Side-chain replacements in a minibinder against a DUF4116 domain-containing protein

The target was a DUF4116 domain-containing protein from Mycoplasmopsis cynos.

Target sequence: MALIAVKQNGLAFEFIDDKLKSNSDVAIEAFKQNGLALQFASESLRNSVLTARYAIVNNPKAIEFTTKKVKKDPEIMCILAKLGTHQKNDPDKILEECEVASNS

Starting binder sequence: MSDDEAYNELFDKIVEVIKERHPDKEEITEALEAAAKGKPGETISFIPQLPDEVFEDVIEALKAAA

Co-folded model of the target and the binder:
């Protein structure tokens, strides 16, 4: 039920069971639909590059809800820069390219 | 537009923001410009190393550019 709701409307994440607000599977689907849903995630998810990157690639303003650790992560910087270049990029391609680049 | 040209255009805007907001921090803008000449993509990894007040302004500029 929660997963179906957030796939249709990511901001429905605000109203899901509190125990699910730290569930990365539900959270990632919410972030893919609406990156601003990150504001309703647990601190652990907002401090996780692995989950926050989905929100930021969807909406770069979601970075406001992340921690300093996430903001300074090279993968997150790569995502912001690619979005800022205004090139037509598939979100999945951006995530893939920035994951590889961050290991360099 | 090539990736390098797109990154150069973006980082010119970032440098302009830093010069406007932090005119006393020429060493930072010079370092960013030098890093961009070497490897434009590497300039991104330099941003997290900036002083917090400069870094926060760069984040705002990146959000605005997107």
């Amino acid at each position: 039920m929660a997963l179906i709701a957030v796939k249709q409307n990511g901001l429905a994440f605000e109203f899901i069971d509190d125990k699910l607000k730290s569930n990365s599977d539900v959270a990632i689907e919410a972030f893919k639909q609406n990156g601003l849903a990150l504001q309703f995630a647990s601190e652990s998810l907002r401090n996780s590059v692995l989950t926050a990157r989905y929100a930021i690639v969807n909406n770069p303003k979601a970075i406001e809800f992340t921690t300093k650790k996430v903001k300074k992560d090279p993968e997150i910087m790569c995502i912001l820069a690619k979005l800022g270049t205004h090139q037509k990029n598939d979100p999945d391609k951006i995530l893939e390219e920035c994951e590889v680049a961050s290991n360099s | 537009m090539s990736d390098d040209e797109a990154y150069n255009e973006l980082f010119d805007k970032i440098v302009e923001v830093i010069k406007e907001r932090h005119p006393d921090k020429e060493e930072i803008t010079e370092a960013l410009e030098a890093a961009a000449k070497g490897k434009p993509g590497e300039t991104i990894s330099f941003i997290p190393q900036l002083p917090d007040e400069v870094f926060e302004d760069v984040i705002e500029a990146l959000k605005a550019a997107a």

Nothing was tested in the laboratory; all structures and effects on binding were predicted by a model.

The first step changed Pro48 to Val in the binder's third helix, where the proline lay against target Lys72 and Met77. The variant came out behind the starting design in the prediction. It could not be placed reliably on the target, so no contacts were available to explain why.

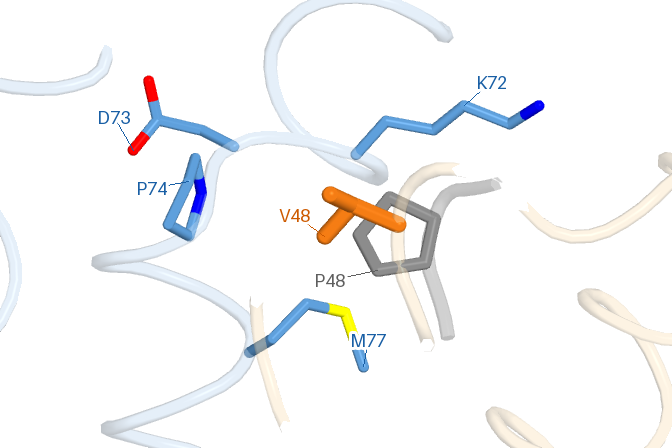
Pro48 to Val near target Lys72, Pro74 and Met77, with the old side chain gray, the new one orange and target residues blue. Here and below, any dashes link polar atoms that lie close in one sampled model; the description keeps to bonds found in a majority of the models.

The second step combined Ala6 to Glu and Tyr7 to His in the first helix with Ala65 to Leu in the fourth. These residues had touched target Ala81, Gly84, Thr85, His86 and Gln87. The combination was computed to be strongly unfavorable. With no dependable pose, the loss could not be traced to any single replacement.

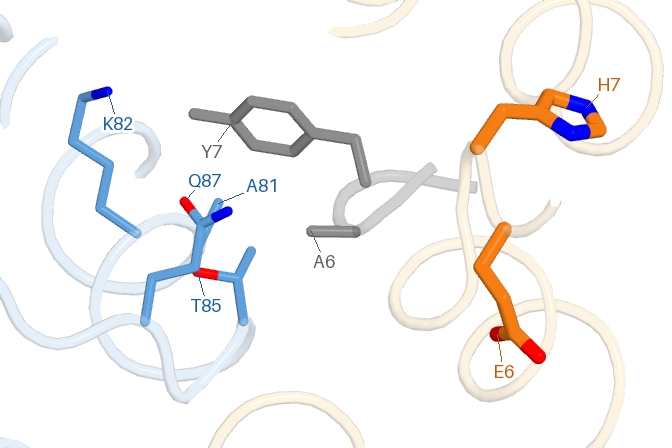
Ala6 to Glu and Tyr7 to His, laid onto the earlier pose beside target Ala81, Thr85 and Gln87.

Next, Lys63 to Val altered a fourth-helix residue that touched target Pro60 and Ile63 and formed a salt bridge with Glu64. The replacement was predicted to boost binding, and this variant became the current lead. Valine rested on target Pro60 and Lys61. A compact nonpolar group may have been worth more here than an ion pair, which competes with water.

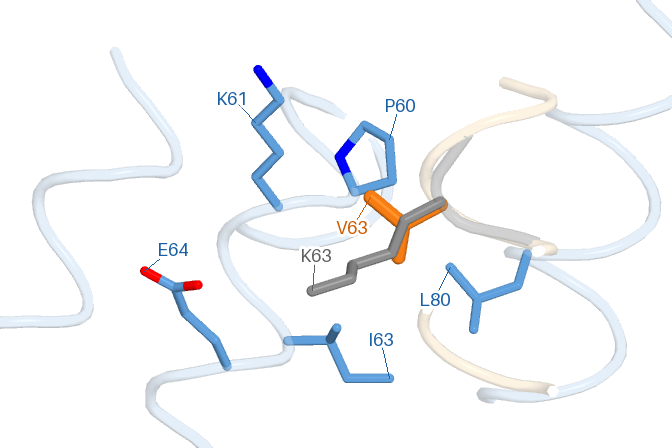
Lys63 to Val near target Pro60, Lys61, Ile63 and Glu64.

The fourth step paired Pro48 to Val with Phe55 to Leu in the fourth helix. In the current lead, both residues touched target Lys72, and Phe55 also touched Lys71. The modelled interaction got much stronger, and both replacements were kept. Val48 reached target Lys72, Pro74 and Met77, Leu55 stayed on Lys72, and binder Ile59 gained Lys71 and Leu80. The smaller leucine may have let the helices settle together, but since Val48 had fared poorly alone in the starting design, neither replacement could take sole credit.

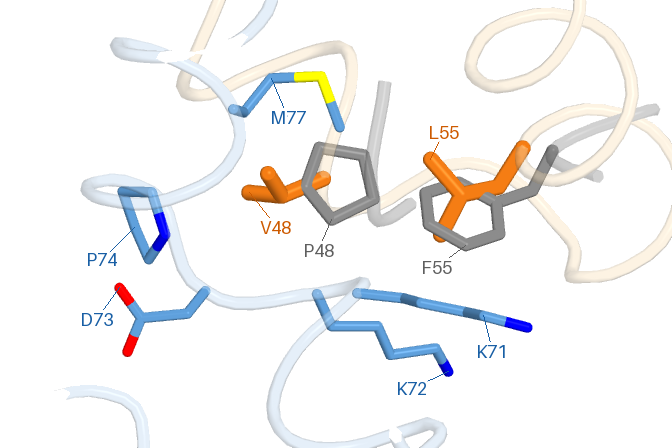
Pro48 to Val and Phe55 to Leu near target Lys71, Lys72, Pro74 and Met77.

Ile59 to Ala then shortened a fourth-helix side chain nestled among target Ile63, Lys71, Met77 and Leu80. This was predicted to destabilize the complex severely. Alanine only grazed Ile63 and Leu80, probably leaving a largely hydrophobic hollow unfilled.

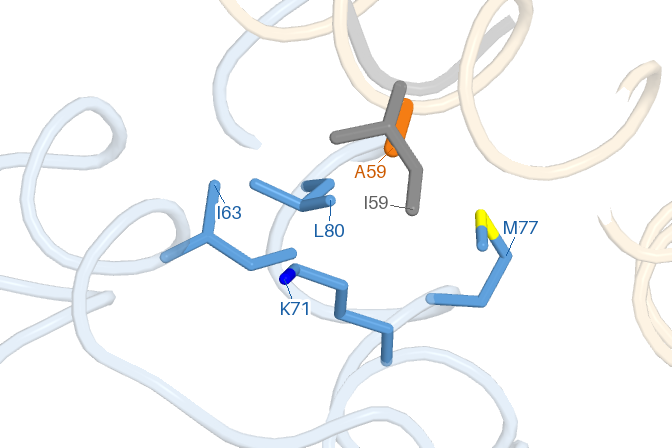
Ile59 to Ala among target Ile63, Lys71, Met77 and Leu80.

Val63 to Lys put the original residue back in place of the valine lying on target Pro60 and Lys61. It came out behind the current lead in the prediction. The salt bridge to target Glu64 returned, but that between binder Glu56 and target Lys71 disappeared. Again, snug nonpolar contact seemed to suit this site better than charge.

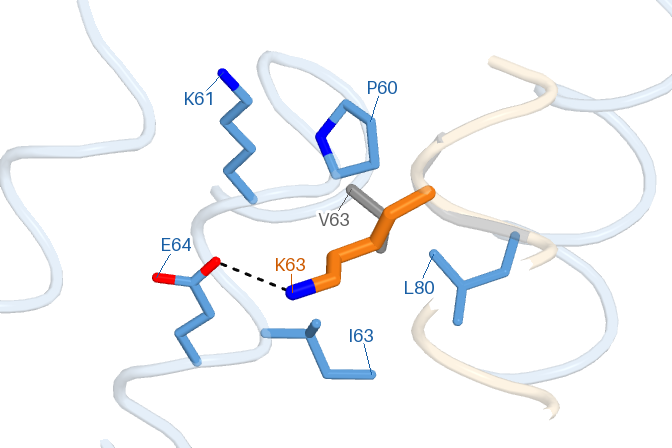
Val63 to Lys near target Pro60, Lys61, Ile63 and Glu64.

The seventh step joined Tyr7 to Met with Glu56 to Asp in the fourth helix. Tyr7 had covered target Ala81 and Thr85, and Glu56 had paired with Lys71. Predicted binding was essentially unchanged, and neither replacement was kept. Met7 touched only Thr85 and Asp56 had no lasting partner, while binder Phe11 moved onto Ala81, perhaps compensating.

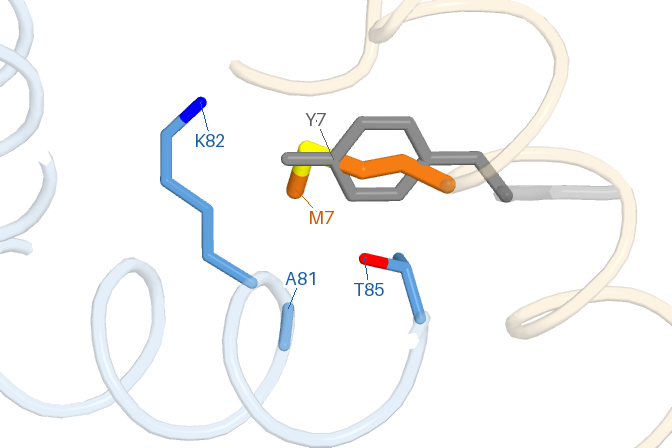
Tyr7 to Met beside target Ala81, Lys82 and Thr85.

Ser2 to Asp, Ala6 to Leu and Leu55 to Tyr followed together. Ser2, in the opening loop, had brushed target Gln87, Ala6 had touched Thr85 and Gln87, and Leu55 had lain on Lys72. The set was predicted to diminish binding greatly. Asp2 made no stable contact, Leu6 kept the alanine's partners, and Tyr55 touched target Lys71, Lys72 and Met77, hydrogen-bonding to the Lys71 backbone. The ring may have disturbed its neighbors, as binder Ile44 lost target Pro74 and Glu56 lost its salt bridge, but its effect was not isolated.

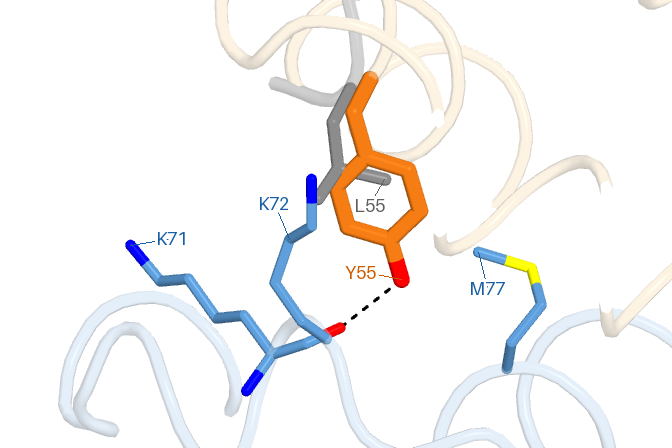
Leu55 to Tyr beside target Lys71, Lys72 and Met77.

Leu55 to Glu placed an acid where leucine had leaned on target Lys72. The modelled interaction got weaker. Glu55 formed a salt bridge with Lys72 and touched Met77, while binder Glu56 lost target Lys71. The cost of partly burying a charge probably outweighed the new pairing.

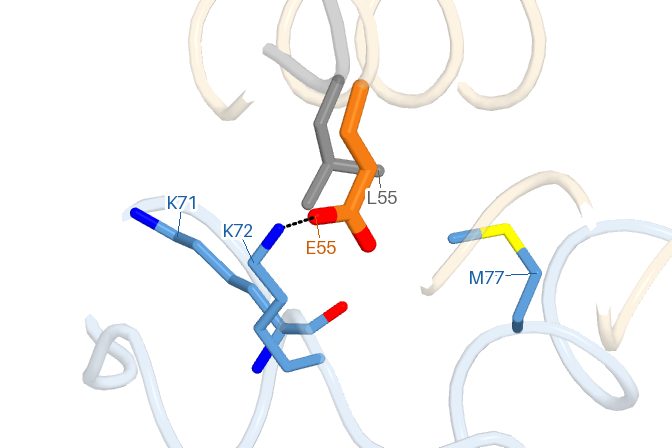
Leu55 to Glu beside target Lys71, Lys72 and Met77.

The tenth step combined Ile59 to Asp with Ala65 to Gln. Ile59 had filled the hollow by target Met77 and Leu80, and Ala65 had made a backbone hydrogen bond with His86. The pair came out far behind in the prediction. No reliable pose emerged. A charge in that hollow was a plausible cause, although Gln65 could have contributed.

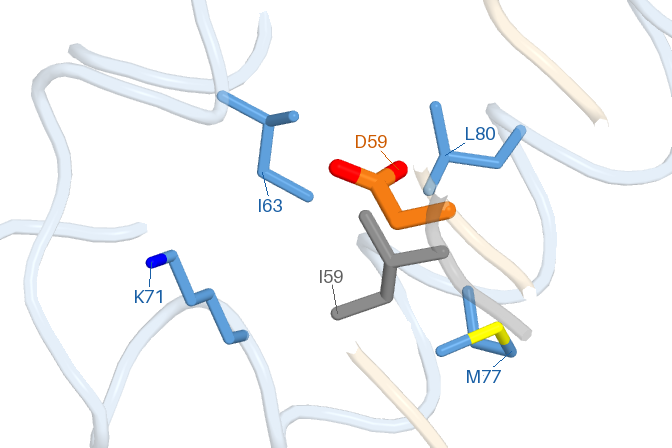
Ile59 to Asp, laid onto the earlier pose among target Ile63, Lys71, Met77 and Leu80.

Val63 to Ala trimmed the side chain touching target Pro60 and Lys61. The replacement was computed to be unfavorable. Alanine reached only Pro60, and binder Ile59 lost target Leu80. Valine's advantage over lysine thus seemed to involve its own nonpolar bulk as well as the removal of a charge.

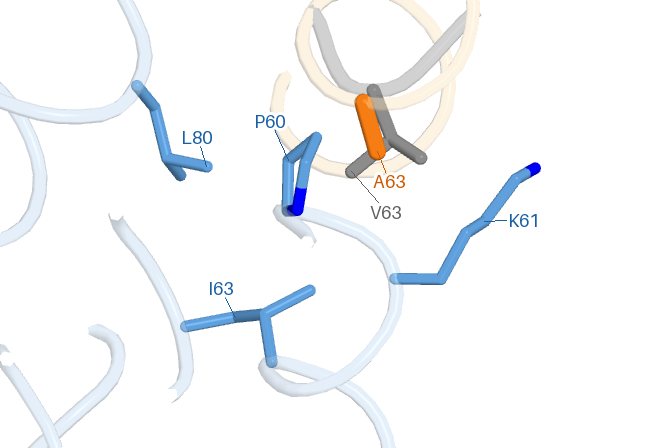
Val63 to Ala near target Pro60, Lys61, Ile63 and Leu80.

Asp3 to Pro in the first helix came with Glu26 to Lys in the second. Asp3 had hydrogen-bonded to target Gln87, whereas Glu26 had no regular target partner. Together they were predicted to destabilize the complex greatly. Neither new residue held a contact, and the binder shifted, moving its Tyr7 from target Ala81 and Thr85 to Pro74 and Cys78. Either the lost hydrogen bond or the reversed charge might have prompted the move.

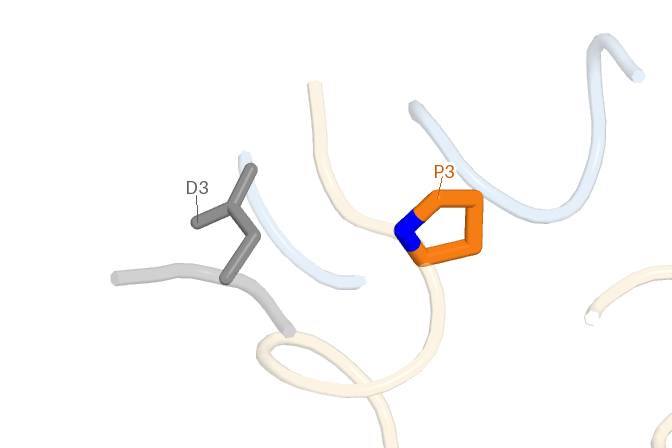
Asp3 to Pro, with the old binder laid onto the new pose and no target residue near enough to draw.

The thirteenth step made three replacements: Ala36 to Met in the second helix, Ser45 to Lys in the third, and Glu56 to Asp. Of the old residues, only Glu56 consistently engaged the target, at Lys71. The variant came out ahead in the prediction and became the current lead. Asp56 paired with target Lys68 instead, Lys45 grazed Ser104, and Met36 made no lasting contact. These modest differences did not clearly explain the gain.

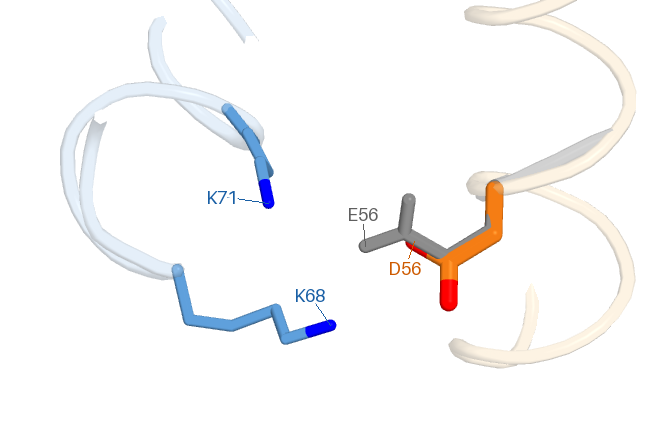
Glu56 to Asp beside target Lys68 and Lys71.

Leu32 to Phe, at a second-helix position without steady target contact, accompanied Asp56 to Glu, at the partner of target Lys68. The modelled interaction stayed about level, and the current lead was retained. Phe32 did not engage the target, Glu56 returned to target Lys71, and binder Asp52 picked up Lys68. Either acid therefore appeared adequate at position 56.

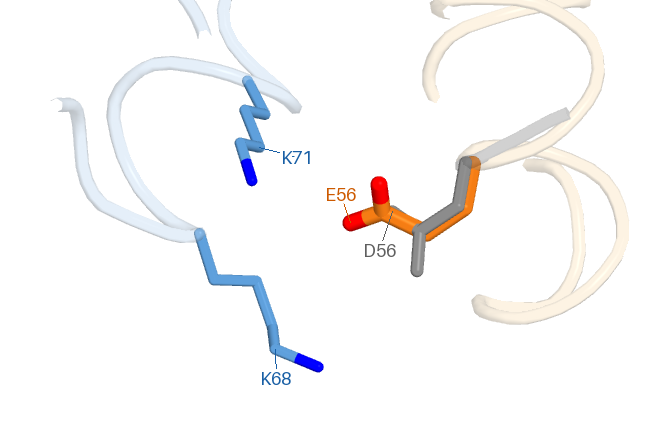
Asp56 to Glu beside target Lys68 and Lys71.

Met1 to Phe, Leu10 to Trp and Leu62 to Phe introduced aromatic rings. Met1 had made a backbone hydrogen bond with target Gln87, Leu10 in the first helix had touched Ala81 and Gly84, and Leu62 in the fourth had touched Leu80. The set was computed to be highly unfavorable. Trp10 added target Met77 and Leu80 and Phe62 added Gly84, but Phe1 lost the hydrogen bond and binder Ile59 lost Met77 and Leu80. The rings may have propped the surfaces apart.

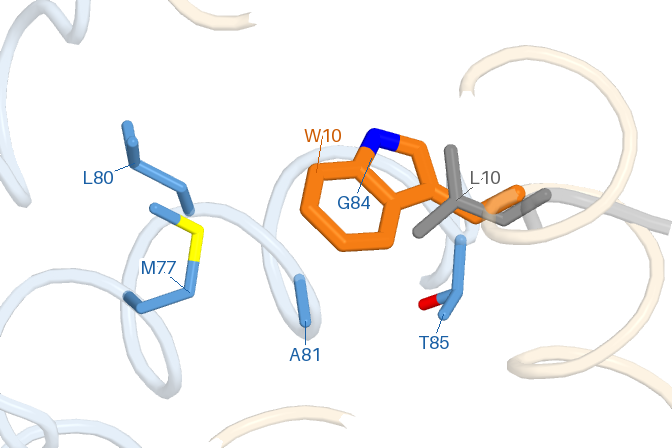
Leu10 to Trp against target Met77, Leu80, Ala81 and Gly84.

Ile44 to Thr changed a third-helix residue spanning target Pro74, Met77, Cys78 and Ala81. This was predicted to diminish binding. Threonine kept only Met77, which binder Ile59 no longer touched. The smaller, more polar side chain presumably covered this hydrophobic patch poorly.

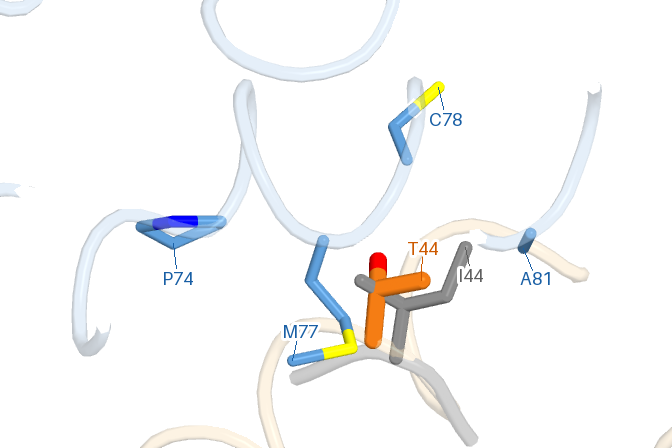
Ile44 to Thr beside target Pro74, Met77, Cys78 and Ala81.

Asp52 to Leu replaced a fourth-helix acid that touched target Lys68 and paired with Lys72. The prediction showed no appreciable difference, so Asp52 stayed. Leucine still touched Lys68, but that salt bridge to Lys72 was gone, as was the one made by binder Asp56. New backbone hydrogen bonds from binder Val48 and Leu50 to target Lys72 may have offset the losses.

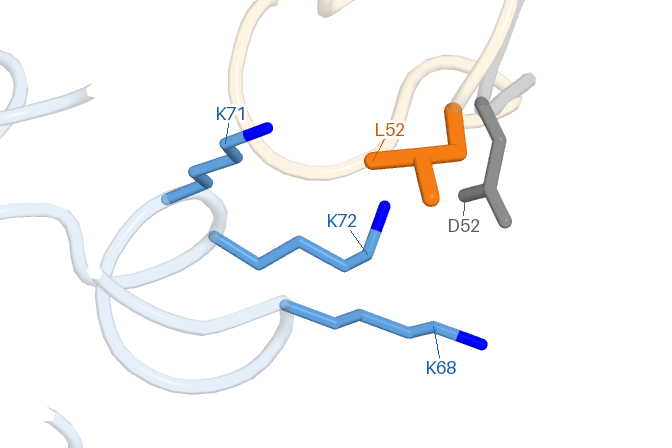
Asp52 to Leu near target Lys68, Lys71 and Lys72.

Leu10 to Phe was then paired with Ile59 to Leu. Leu10 had rested on target Ala81 and Gly84, and Ile59 on Ile63, Lys71, Met77 and Leu80. The pair was predicted to destabilize the complex. Phe10 reached Met77 and Leu80 and left Gly84, while Leu59 kept only Ile63 and Lys71. Crowding by the ring, leucine's different branching, or both could have been responsible.

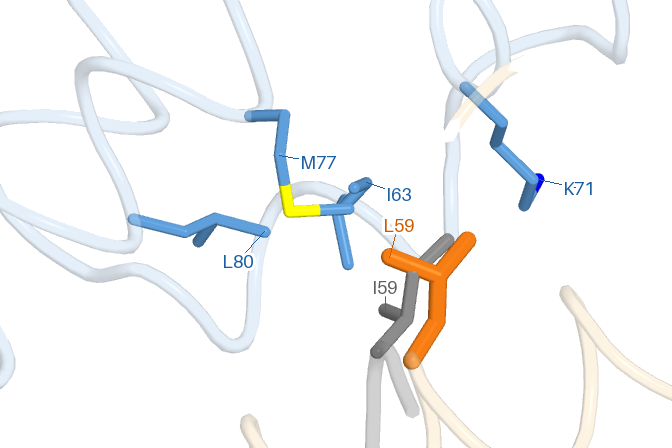
Ile59 to Leu among target Ile63, Lys71, Met77 and Leu80.

The nineteenth step combined Leu10 to Tyr, Leu55 to Phe and Leu62 to Met. These leucines had touched target Ala81 and Gly84, Lys72, and Leu80, respectively. The modelled interaction got far weaker. Phe55 and Met62 spread onto target Met77 and other neighbors, but Tyr10 kept only Gly84, and binder Met1, Ala6 and Tyr7 lost contacts with target Gln87 or Ala81. Extra bulk may have pushed the first helix out of place.

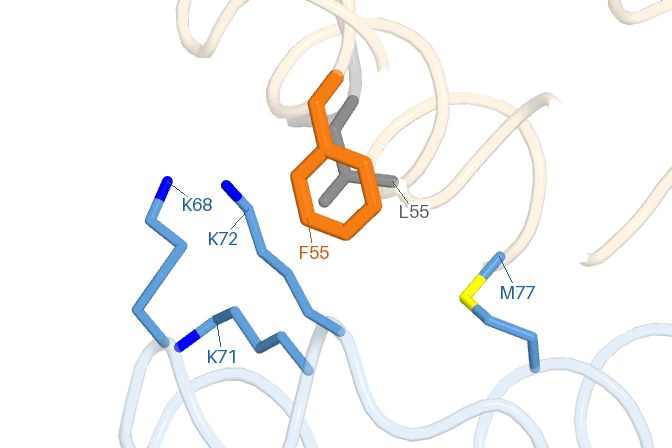
Leu55 to Phe near target Lys68, Lys71, Lys72 and Met77.

The best design was therefore that of the thirteenth step, which came out far ahead of the start in the prediction, with a confidently modelled interface. It carried Ala36 to Met, Ser45 to Lys, Pro48 to Val, Phe55 to Leu, Glu56 to Asp and Lys63 to Val.

Final binder sequence: MSDDEAYNELFDKIVEVIKERHPDKEEITEALEAAMKGKPGETIKFIVQLPDEVLDDVIEALVAAA

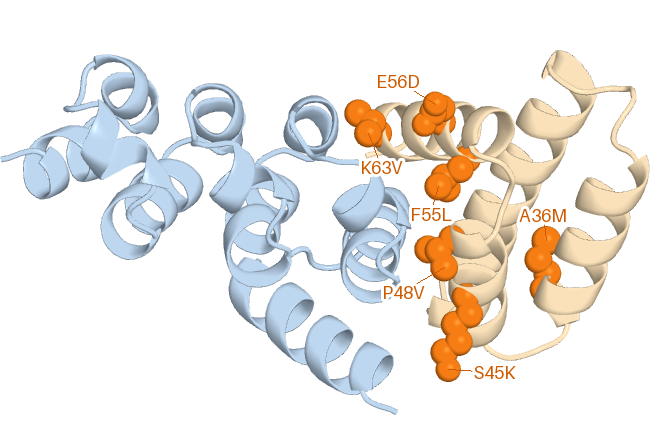
The final complex, with the target pale blue, the binder pale orange and side chains that differ from the start as orange spheres.

The predictions favored medium-sized aliphatic side chains over the target's hydrophobic surface around Met77, Leu80 and Ala81. The clearest preferences on the binder were for Ile59 in the hollow by target Met77 and Leu80, Ile44 across Pro74 to Ala81, and Val63 on Pro60 and Lys61. Binder Val48 and Leu55 were favored as a pair near target Lys72, and Leu10 and Leu62 completed the nonpolar surface. At the edges, binder Ala6 and Tyr7 lay on target Thr85, and acids at 52 and 56 met target lysines, though those salt bridges appeared replaceable. The predictions argued against shrinking binder positions 44, 59 or 63, and against charge at 55, 63 and probably 59. Variants introducing aromatic rings at 10, 55 or 62 also fell behind, although those rings always came with other replacements.